# Fitting a minibinder to a strand and helix of a DJ-1/PfpI domain

An exposed β-strand needs partners for its backbone hydrogen bonds, while the side chains around it may need either shelter from water or polar company. This site on a DJ-1/PfpI domain-containing protein sets such a strand beside a helix bearing both greasy and charged residues, and a 94-residue minibinder has to accommodate them together.

Target sequence: MAGKRALVILAKGAEEMETVIPVDVMRRAGIAVTVAGLAGKEPVQCSRDVMICPDSSLEDARKQVWF

Starting binder: ELFDFDGDEVLSLIFIGDEGSPLYNVLIASTRSGNFYYRDARTGRLRRRRFSRRNLVRDFIRVLREAPGLTPEEYERLIRELEEAQRRRERRRQ

In silico complex, binder last:
């Protein structure tokens, strides 16, 4: 998957496995994955209270790509 | 701004596109009910897949197979890498 990128937008209450497993799968395939926090770059409290640290805020990640 | 999922709360979004491109070609939505929503590449229609927590890796690989935005070669490489990683982990536990 060289030449591909992904943006994963993470919100409070997200399911940890449904977030982390796709990220792991895509990264192993060579996809450049950015995990972006919807509310900012602070750790996100997920549904089972695992705190996931995004790579950046969504605001910053959007500056790098067009929607 | 997101698709209306009939009350199924969206918890994360996955956009996949070509590196260096300003546009994303694939959107996958993950929801509170444990569903992934994506647009089927062959039909152009929105699909919903419920994922088992027991088999999330298998289920997500199936979504990638059905979603547009990956060449067949990219898809095959992804599958092979995951299968090899699983085999390595199983062998090391012997």
């Amino acid at each position: 998957m060289a030449g591909k990128r992904a943006l994963v937008i993470l919100a409070k209450g997200a399911e940890e496995m449904e977030t982390v497993i796709p990220v792991d799968v895509m990264r192993r395939a060579g996809i450049a994955v950015t995990v972006a926090g919807l509310a900012g770059k602070e750790p996100v409290q997920c549904s089972r209270d695992v705190m996931i640290c995004p790579d950046s805020s969504l605001e910053d990640a959007r500056k790098q790509v067009w929607f | 701004e997101l698709f209306d999922f009939d009350g199924d709360e969206v918890l994360s979004l996955i956009f996949i596109g070509d590196e260096g491109s300003p546009l994303y070609n694939v959107l996958i939505a993950s929801t509170r009910s444990g569903n992934f929503y994506y647009r089927d590449a062959r039909t152009g229609r929105l699909r919903r897949r419920r994922f088992s927590r027991r088999n999330l890796v298998r289920d997500f690989i199936r979504v990638l197979r059905e979603a547009p935005g990956l060449t067949p070669e990219e898809y095959e490489r992804l599958i092979r890498e995951l299968e090899e990683a699983q085999r390595r982990r199983e062998r090391r536990r012997q």

Every structure and outcome here comes from computational prediction, with no laboratory measurement behind it. Each candidate is built on the best design so far and compared with it.

## E19R and F60N

Binder Glu19, in a loop, makes a backbone hydrogen bond with target Gly3. Phe60, in the binder's first helix, rests on target Pro22, Val25 and Met26. The pair of changes is predicted to weaken binding, and no reliable arrangement emerges. Asparagine seems a poor cover for that hydrophobic patch, though either change could be responsible.

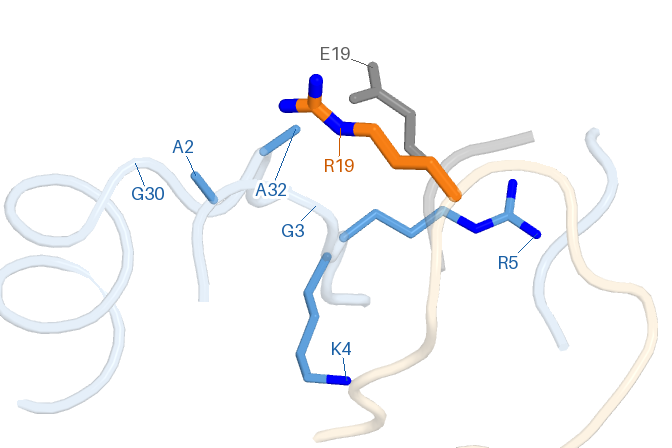
E19R near target Gly3 and Lys4, with the old side chain gray, the new one orange and target residues blue. Dashes in these pictures mark polar contacts in a single prediction; the text follows the consensus of the predictions, so the two can differ.

## A85W

Ala85, in the binder's second helix, has no consistent contact with the target. Tryptophan is predicted to be tolerated, without gain. It finds no lasting partner either, so the starting design stays.

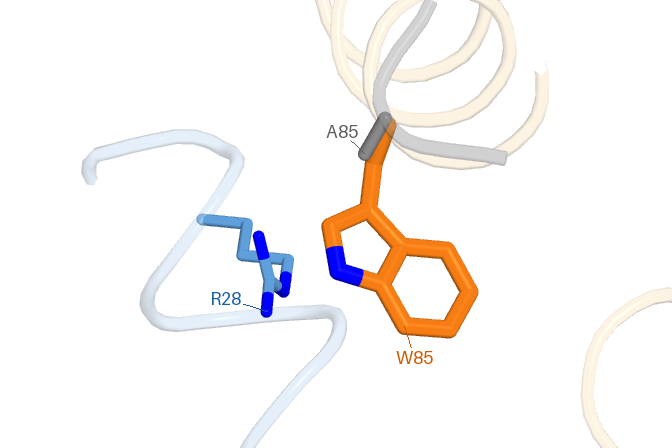
A85W with target Arg28.

## I14L and S21R

Ile14, on the binder's pairing strand, touches target Val8 and Met26, while binder Ser21 has a backbone-mediated hydrogen bond to target Arg5. These changes are predicted to destabilize the complex, leaving its geometry uncertain. Leucine favors strands less than isoleucine does, and a new arginine might repel the target's.

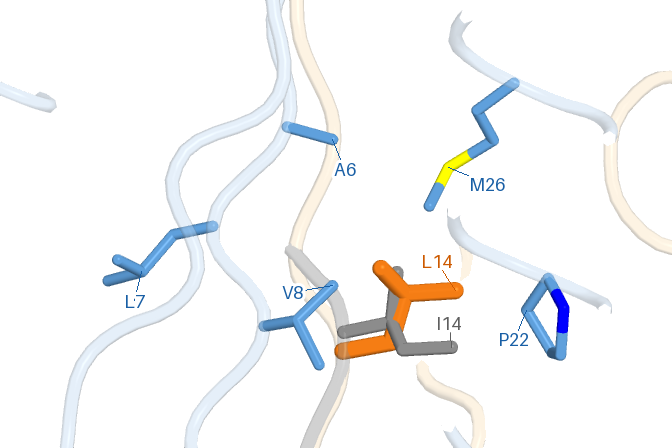
I14L beside target Val8, Pro22 and Met26.

## D18I

Asp18, at the end of the binder's pairing strand, forms a salt bridge with target Lys4. Isoleucine is predicted to be damaging. The binder has no dependable placement, perhaps because a hydrocarbon offers nothing to the lysine's charge.

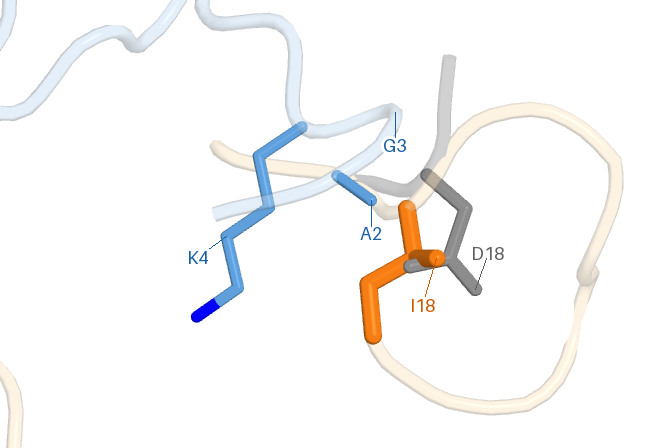
D18I beside target Gly3 and Lys4.

## D18W

The same binder aspartate, paired with target Lys4, now becomes tryptophan. Binding is predicted to weaken, again without a settled structure. Large hydrophobic groups appear unsuited to this polar spot.

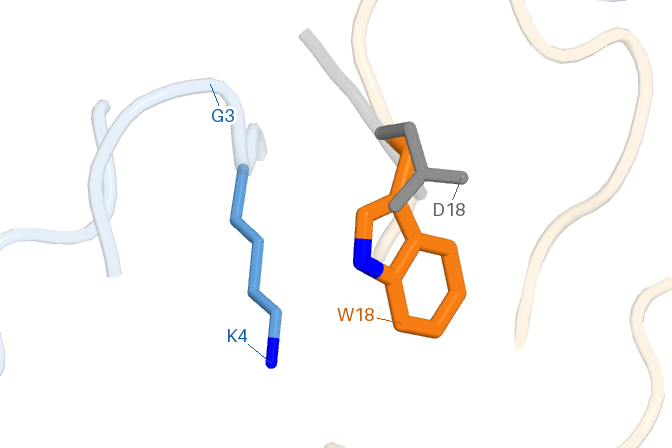
D18W next to target Gly3 and Lys4.

## I14K, D18N and F60H

Binder Ile14 and Phe60 share target Met26, and binder Asp18 pairs with target Lys4. Changing all three is predicted to be severely damaging, and the complex cannot be modelled with confidence. Putting polar groups on both sides of the methionine is a plausible cause, but none of the changes is isolated.

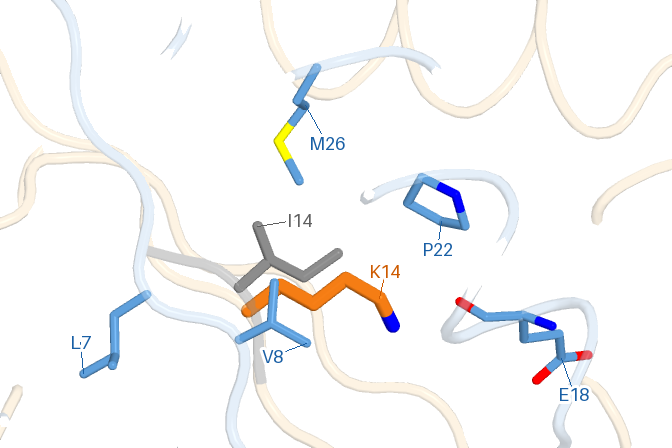
I14K among target Val8, Pro22 and Met26.

## D18Q and E74S

Alongside the Asp18 salt bridge to target Lys4, this candidate alters Glu74, which touches target Met1 from the binder's second helix. Predicted binding is essentially unchanged, and neither change is kept. Ser74 loses its contact, while Gln18 makes hydrogen bonds with target Gly3 and Arg5. A polar side chain of suitable reach may be able to stand in for the salt bridge.

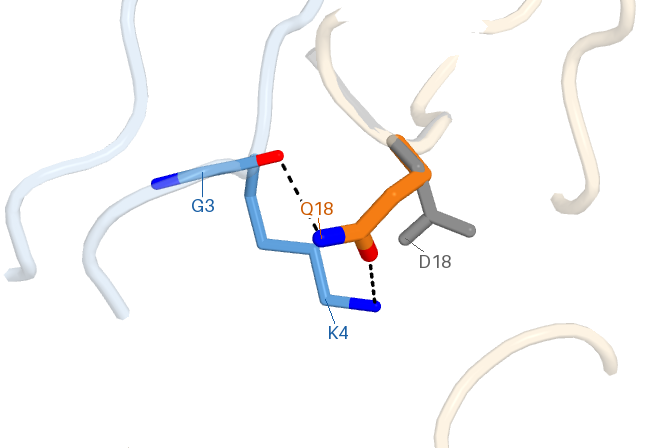
D18Q near target Gly3 and Lys4.

## I16Q and L82W

Binder Ile16 lies against target Met26, whereas binder Leu82 has no regular target partner. Together the changes are predicted to destabilize the complex. No trustworthy structure results, so a mismatch between glutamine and methionine is only one possible reason.

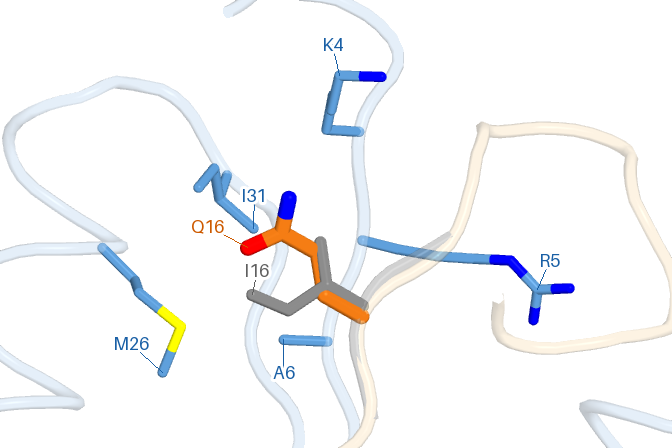
I16Q with target Ala6, Met26 and Ile31.

## S12I and I16V

On the binder's pairing strand, Ser12 only grazes target Ile9, and Ile16 contacts target Met26. This candidate is predicted to strengthen binding greatly and becomes the best design so far.

Ile12 nestles against target Ala14, Glu18 and Thr19, while Val16 only brushes Arg5, Ala6 and Met26. The binder shifts, bringing its Phe51 onto target Glu18 and Ile21. Isoleucine probably fills space that serine left empty, though the smaller valine may also help the strand settle.

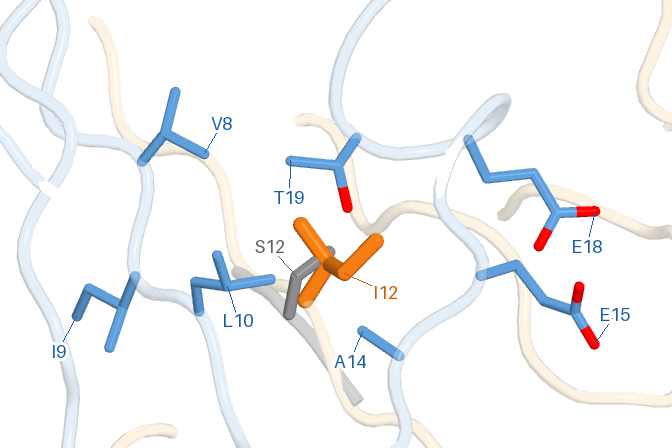
S12I among target Ala14, Glu18 and Thr19.

## E1S, G17A and P68A

Binder Gly17 pairs through its backbone with target Arg5, while binder Glu1 and Pro68 make no persistent target contact. The trio is predicted to be advantageous, and all three are carried forward.

Ala17 keeps the hydrogen bond and adds packing against Arg5; Ser1 and Ala68 still have no steady partners. Another shift brings binder Leu2, Leu56 and Leu70 onto target Leu38, Met17 and Met1, respectively. Replacing flexible glycine may steady the strand, but the credit belongs to the set.

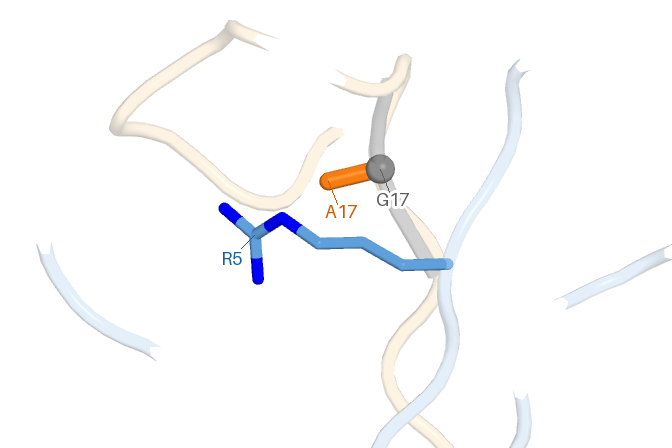
G17A beside target Arg5.

## F36D, F60P and L64K

Binder Phe60 covers target Pro22, Val25 and Met26. Binder Phe36 lightly touches Pro22, and binder Leu64 skims Met26 and Ile31. The combination is predicted to weaken binding sharply.

The binder moves, with its Asp36 close to the like charge of target Glu18. Pro60 retains only target Val25, and Lys64 has no stable contact. Repulsion, lost packing and a proline within a helix could all contribute.

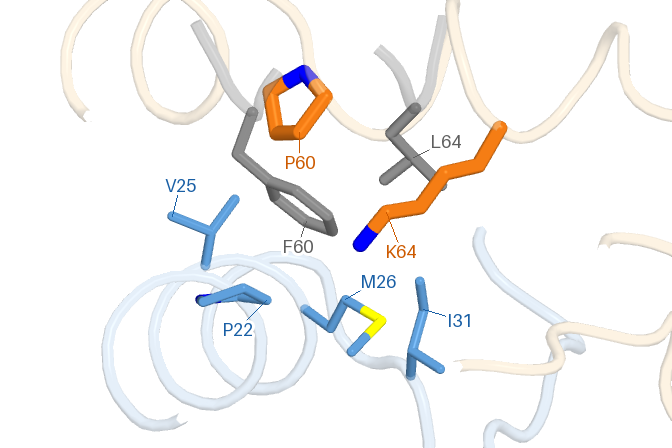
F60P and L64K with target Pro22, Val25, Met26 and Ile31.

## E19A

Binder Glu19 touches target Gly3 and hydrogen-bonds to it through the backbone. Alanine is predicted to be tolerated, but brings no gain and is not kept. Both contacts survive, suggesting that they do not need the carboxylate.

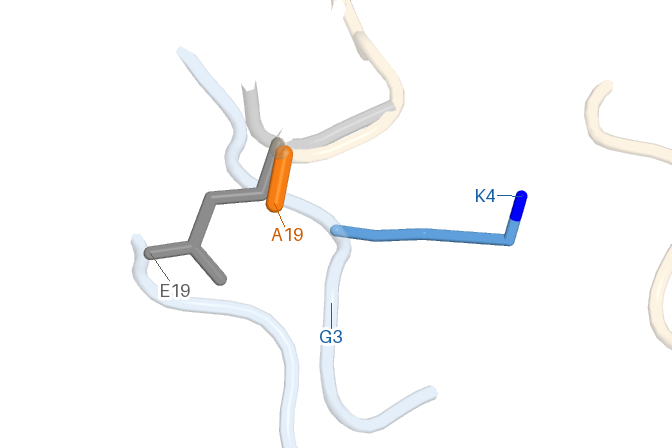
E19A near target Gly3 and Lys4.

## L2P and S30L

Binder Leu2 leans on target Leu38, and Ser30, in the binder's third strand, hydrogen-bonds to target Glu18. The changes are predicted to be damaging. Pro2 loses the leucine contact, and Leu30 touches the glutamate without being able to donate a side-chain hydrogen bond. Either loss could explain the decline.

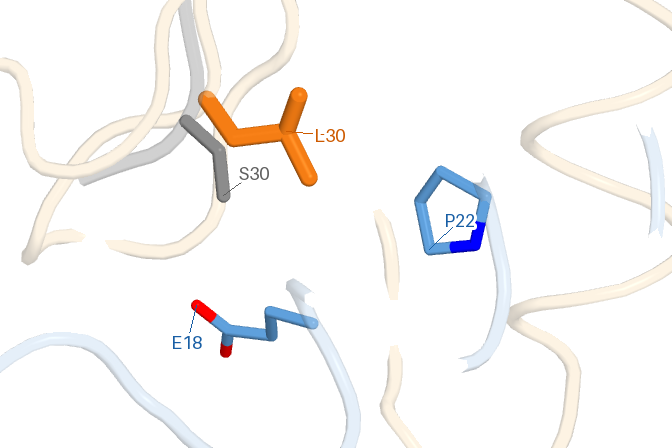
S30L with target Glu18 and Pro22.

## L2F, L13D and L64D

Binder Leu13 meets target Ile9 through both backbone bonding and packing. Binder Leu2 touches target Leu38, and binder Leu64 lies at the fringe of target Met26 and Ile31. This candidate is predicted to destabilize the complex severely and yields no convincing arrangement. Aspartate forms strands poorly, and two new charges beside hydrophobic residues are likely to be costly.

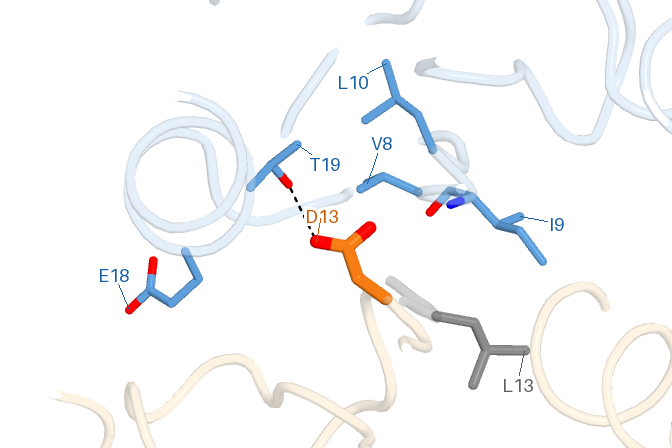
L13D near target Val8, Ile9 and Leu10.

## A17I and E19K

Binder Ala17 and Glu19 hold target Arg5 and Gly3, respectively, by backbone bonds and close contact. Predicted binding weakens with these changes.

Ile17 keeps its hydrogen bond but packs against target Trp66 instead. Lys19 disengages, and binder Ser21 loses its bond to target Arg5. Extra bulk, or positive charge near target Lys4 and Arg5, may unsettle this end of the strand.

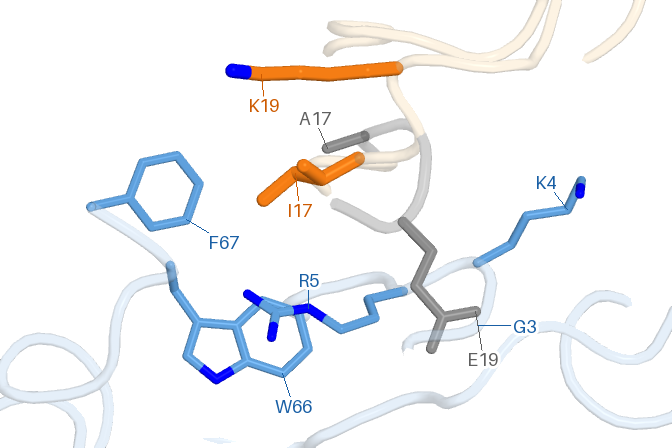
A17I and E19K with target Gly3, Lys4, Arg5 and Trp66.

## D18K and F60Y

Binder Asp18 pairs with target Lys4, and binder Phe60 sits on the target helix at Pro22, Val25 and Met26. The changes are predicted to be highly damaging, with no clear binding geometry. Lysine would face a like charge, and tyrosine might bury an unpartnered hydroxyl.

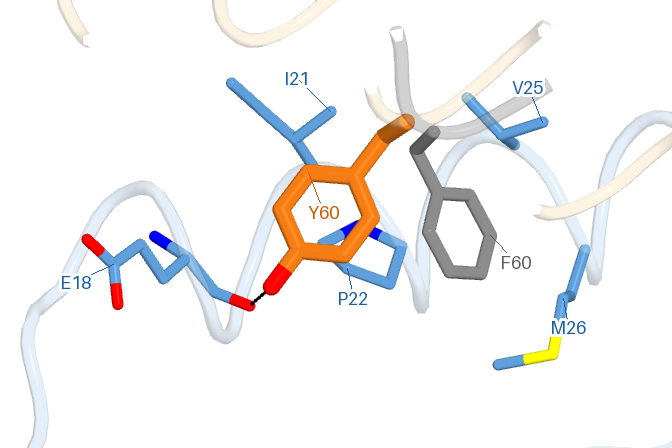
F60Y against target Pro22, Val25 and Met26.

## E81A

Glu81, in the binder's second helix, only just reaches target Arg28. Alanine is predicted to leave binding about the same and is not adopted. Its contact is equally faint, so the opposite charges were probably contributing little.

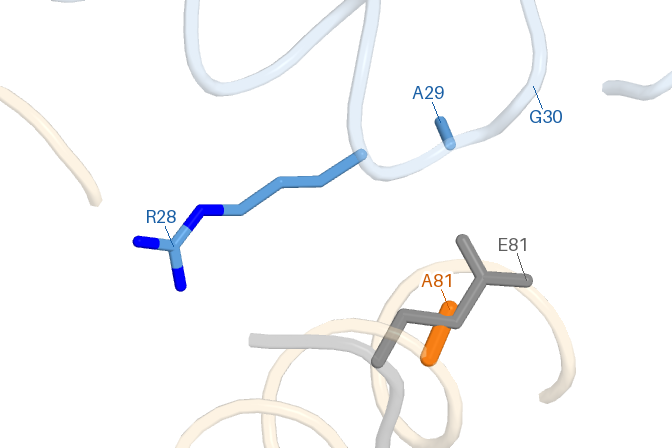
E81A near target Arg28 and Ala29.

## F15L

Binder Phe15 makes a backbone hydrogen bond with target Leu7 and rests its ring on target Ile9. Leucine is predicted to stabilize the complex, giving a new best design so far.

Leu15 preserves the bond and now packs against Leu7 itself, while binder Val57 gains contact with target Val25. The smaller side chain may allow a closer fit between the strands.

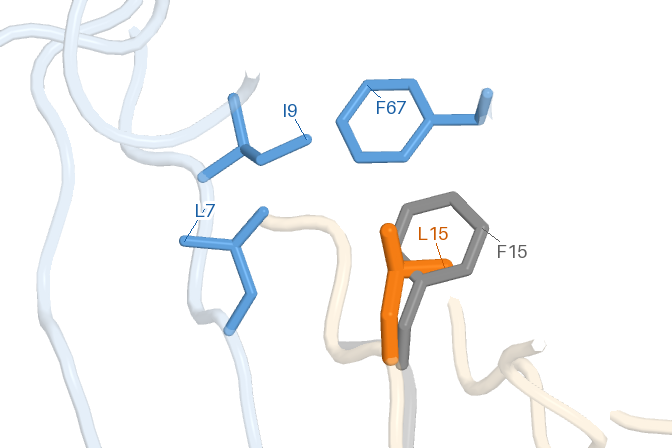
F15L with target Leu7, Ile9 and Phe67.

## V57E

Val57, in the binder's first helix, contacts target Val25. Glutamate is predicted to weaken binding and is discarded. It still touches Val25, but binder Pro22 loses contact with target Trp66. The likely cost is holding a charge against a hydrophobic surface.

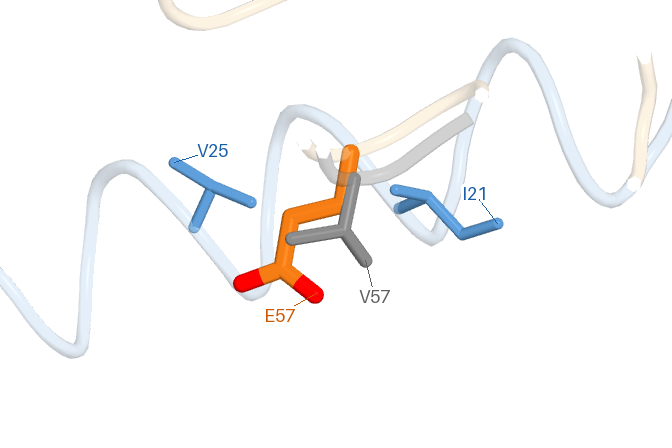
V57E beside target Ile21 and Val25.

## The resulting design

The best design overall carries E1S, S12I, F15L, I16V, G17A and P68A. It is predicted to bind far more strongly than the starting design, and its interface is modelled with confidence.

Final binder: SLFDFDGDEVLILILVADEGSPLYNVLIASTRSGNFYYRDARTGRLRRRRFSRRNLVRDFIRVLREAAGLTPEEYERLIRELEEAQRRRERRRQ

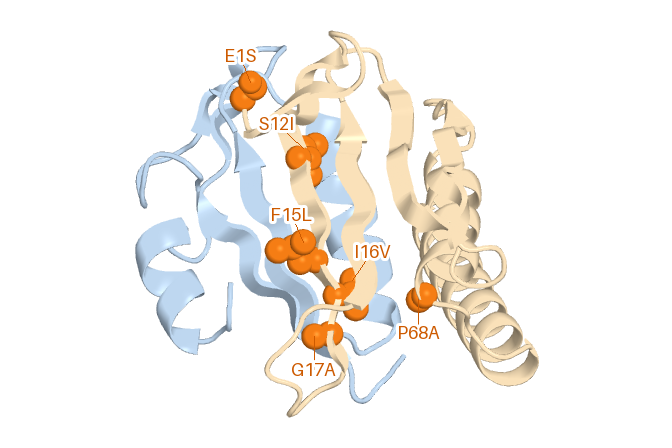
The whole final complex, with the target pale blue, the binder pale orange and side chains that differ from the start as orange spheres.

## What this target wants from a binder

The predictions favor a strand whose backbone, at binder positions 11, 13, 15, 17 and 19, pairs with target Ala11, Ile9, Leu7, Arg5 and Gly3. Its side chains are best hydrophobic and moderate in size from positions 11 to 16, with small alanine at 17. Leucine is preferred to phenylalanine at 15, while the support for Ile12, Val16 and Ala17 comes from combined changes.

Against the target helix, the models favor nonpolar binder residues: Leu56 on target Met17 and Ile21, Val57 on Val25, and Phe60 across Pro22, Val25 and Met26. Every candidate that replaces Phe60 fares worse, although always with other changes present.

Polar groups are favored at binder position 18, where aspartate, or possibly glutamine, meets the target near Lys4, and at position 30, where serine bonds to target Glu18. The predictions argue against hydrophobic bulk at 18, charges on the greasy patches, and like charges near target Lys4, Arg5 or Glu18. Single changes at the peripheral binder positions 81 and 85 offer no predicted gain.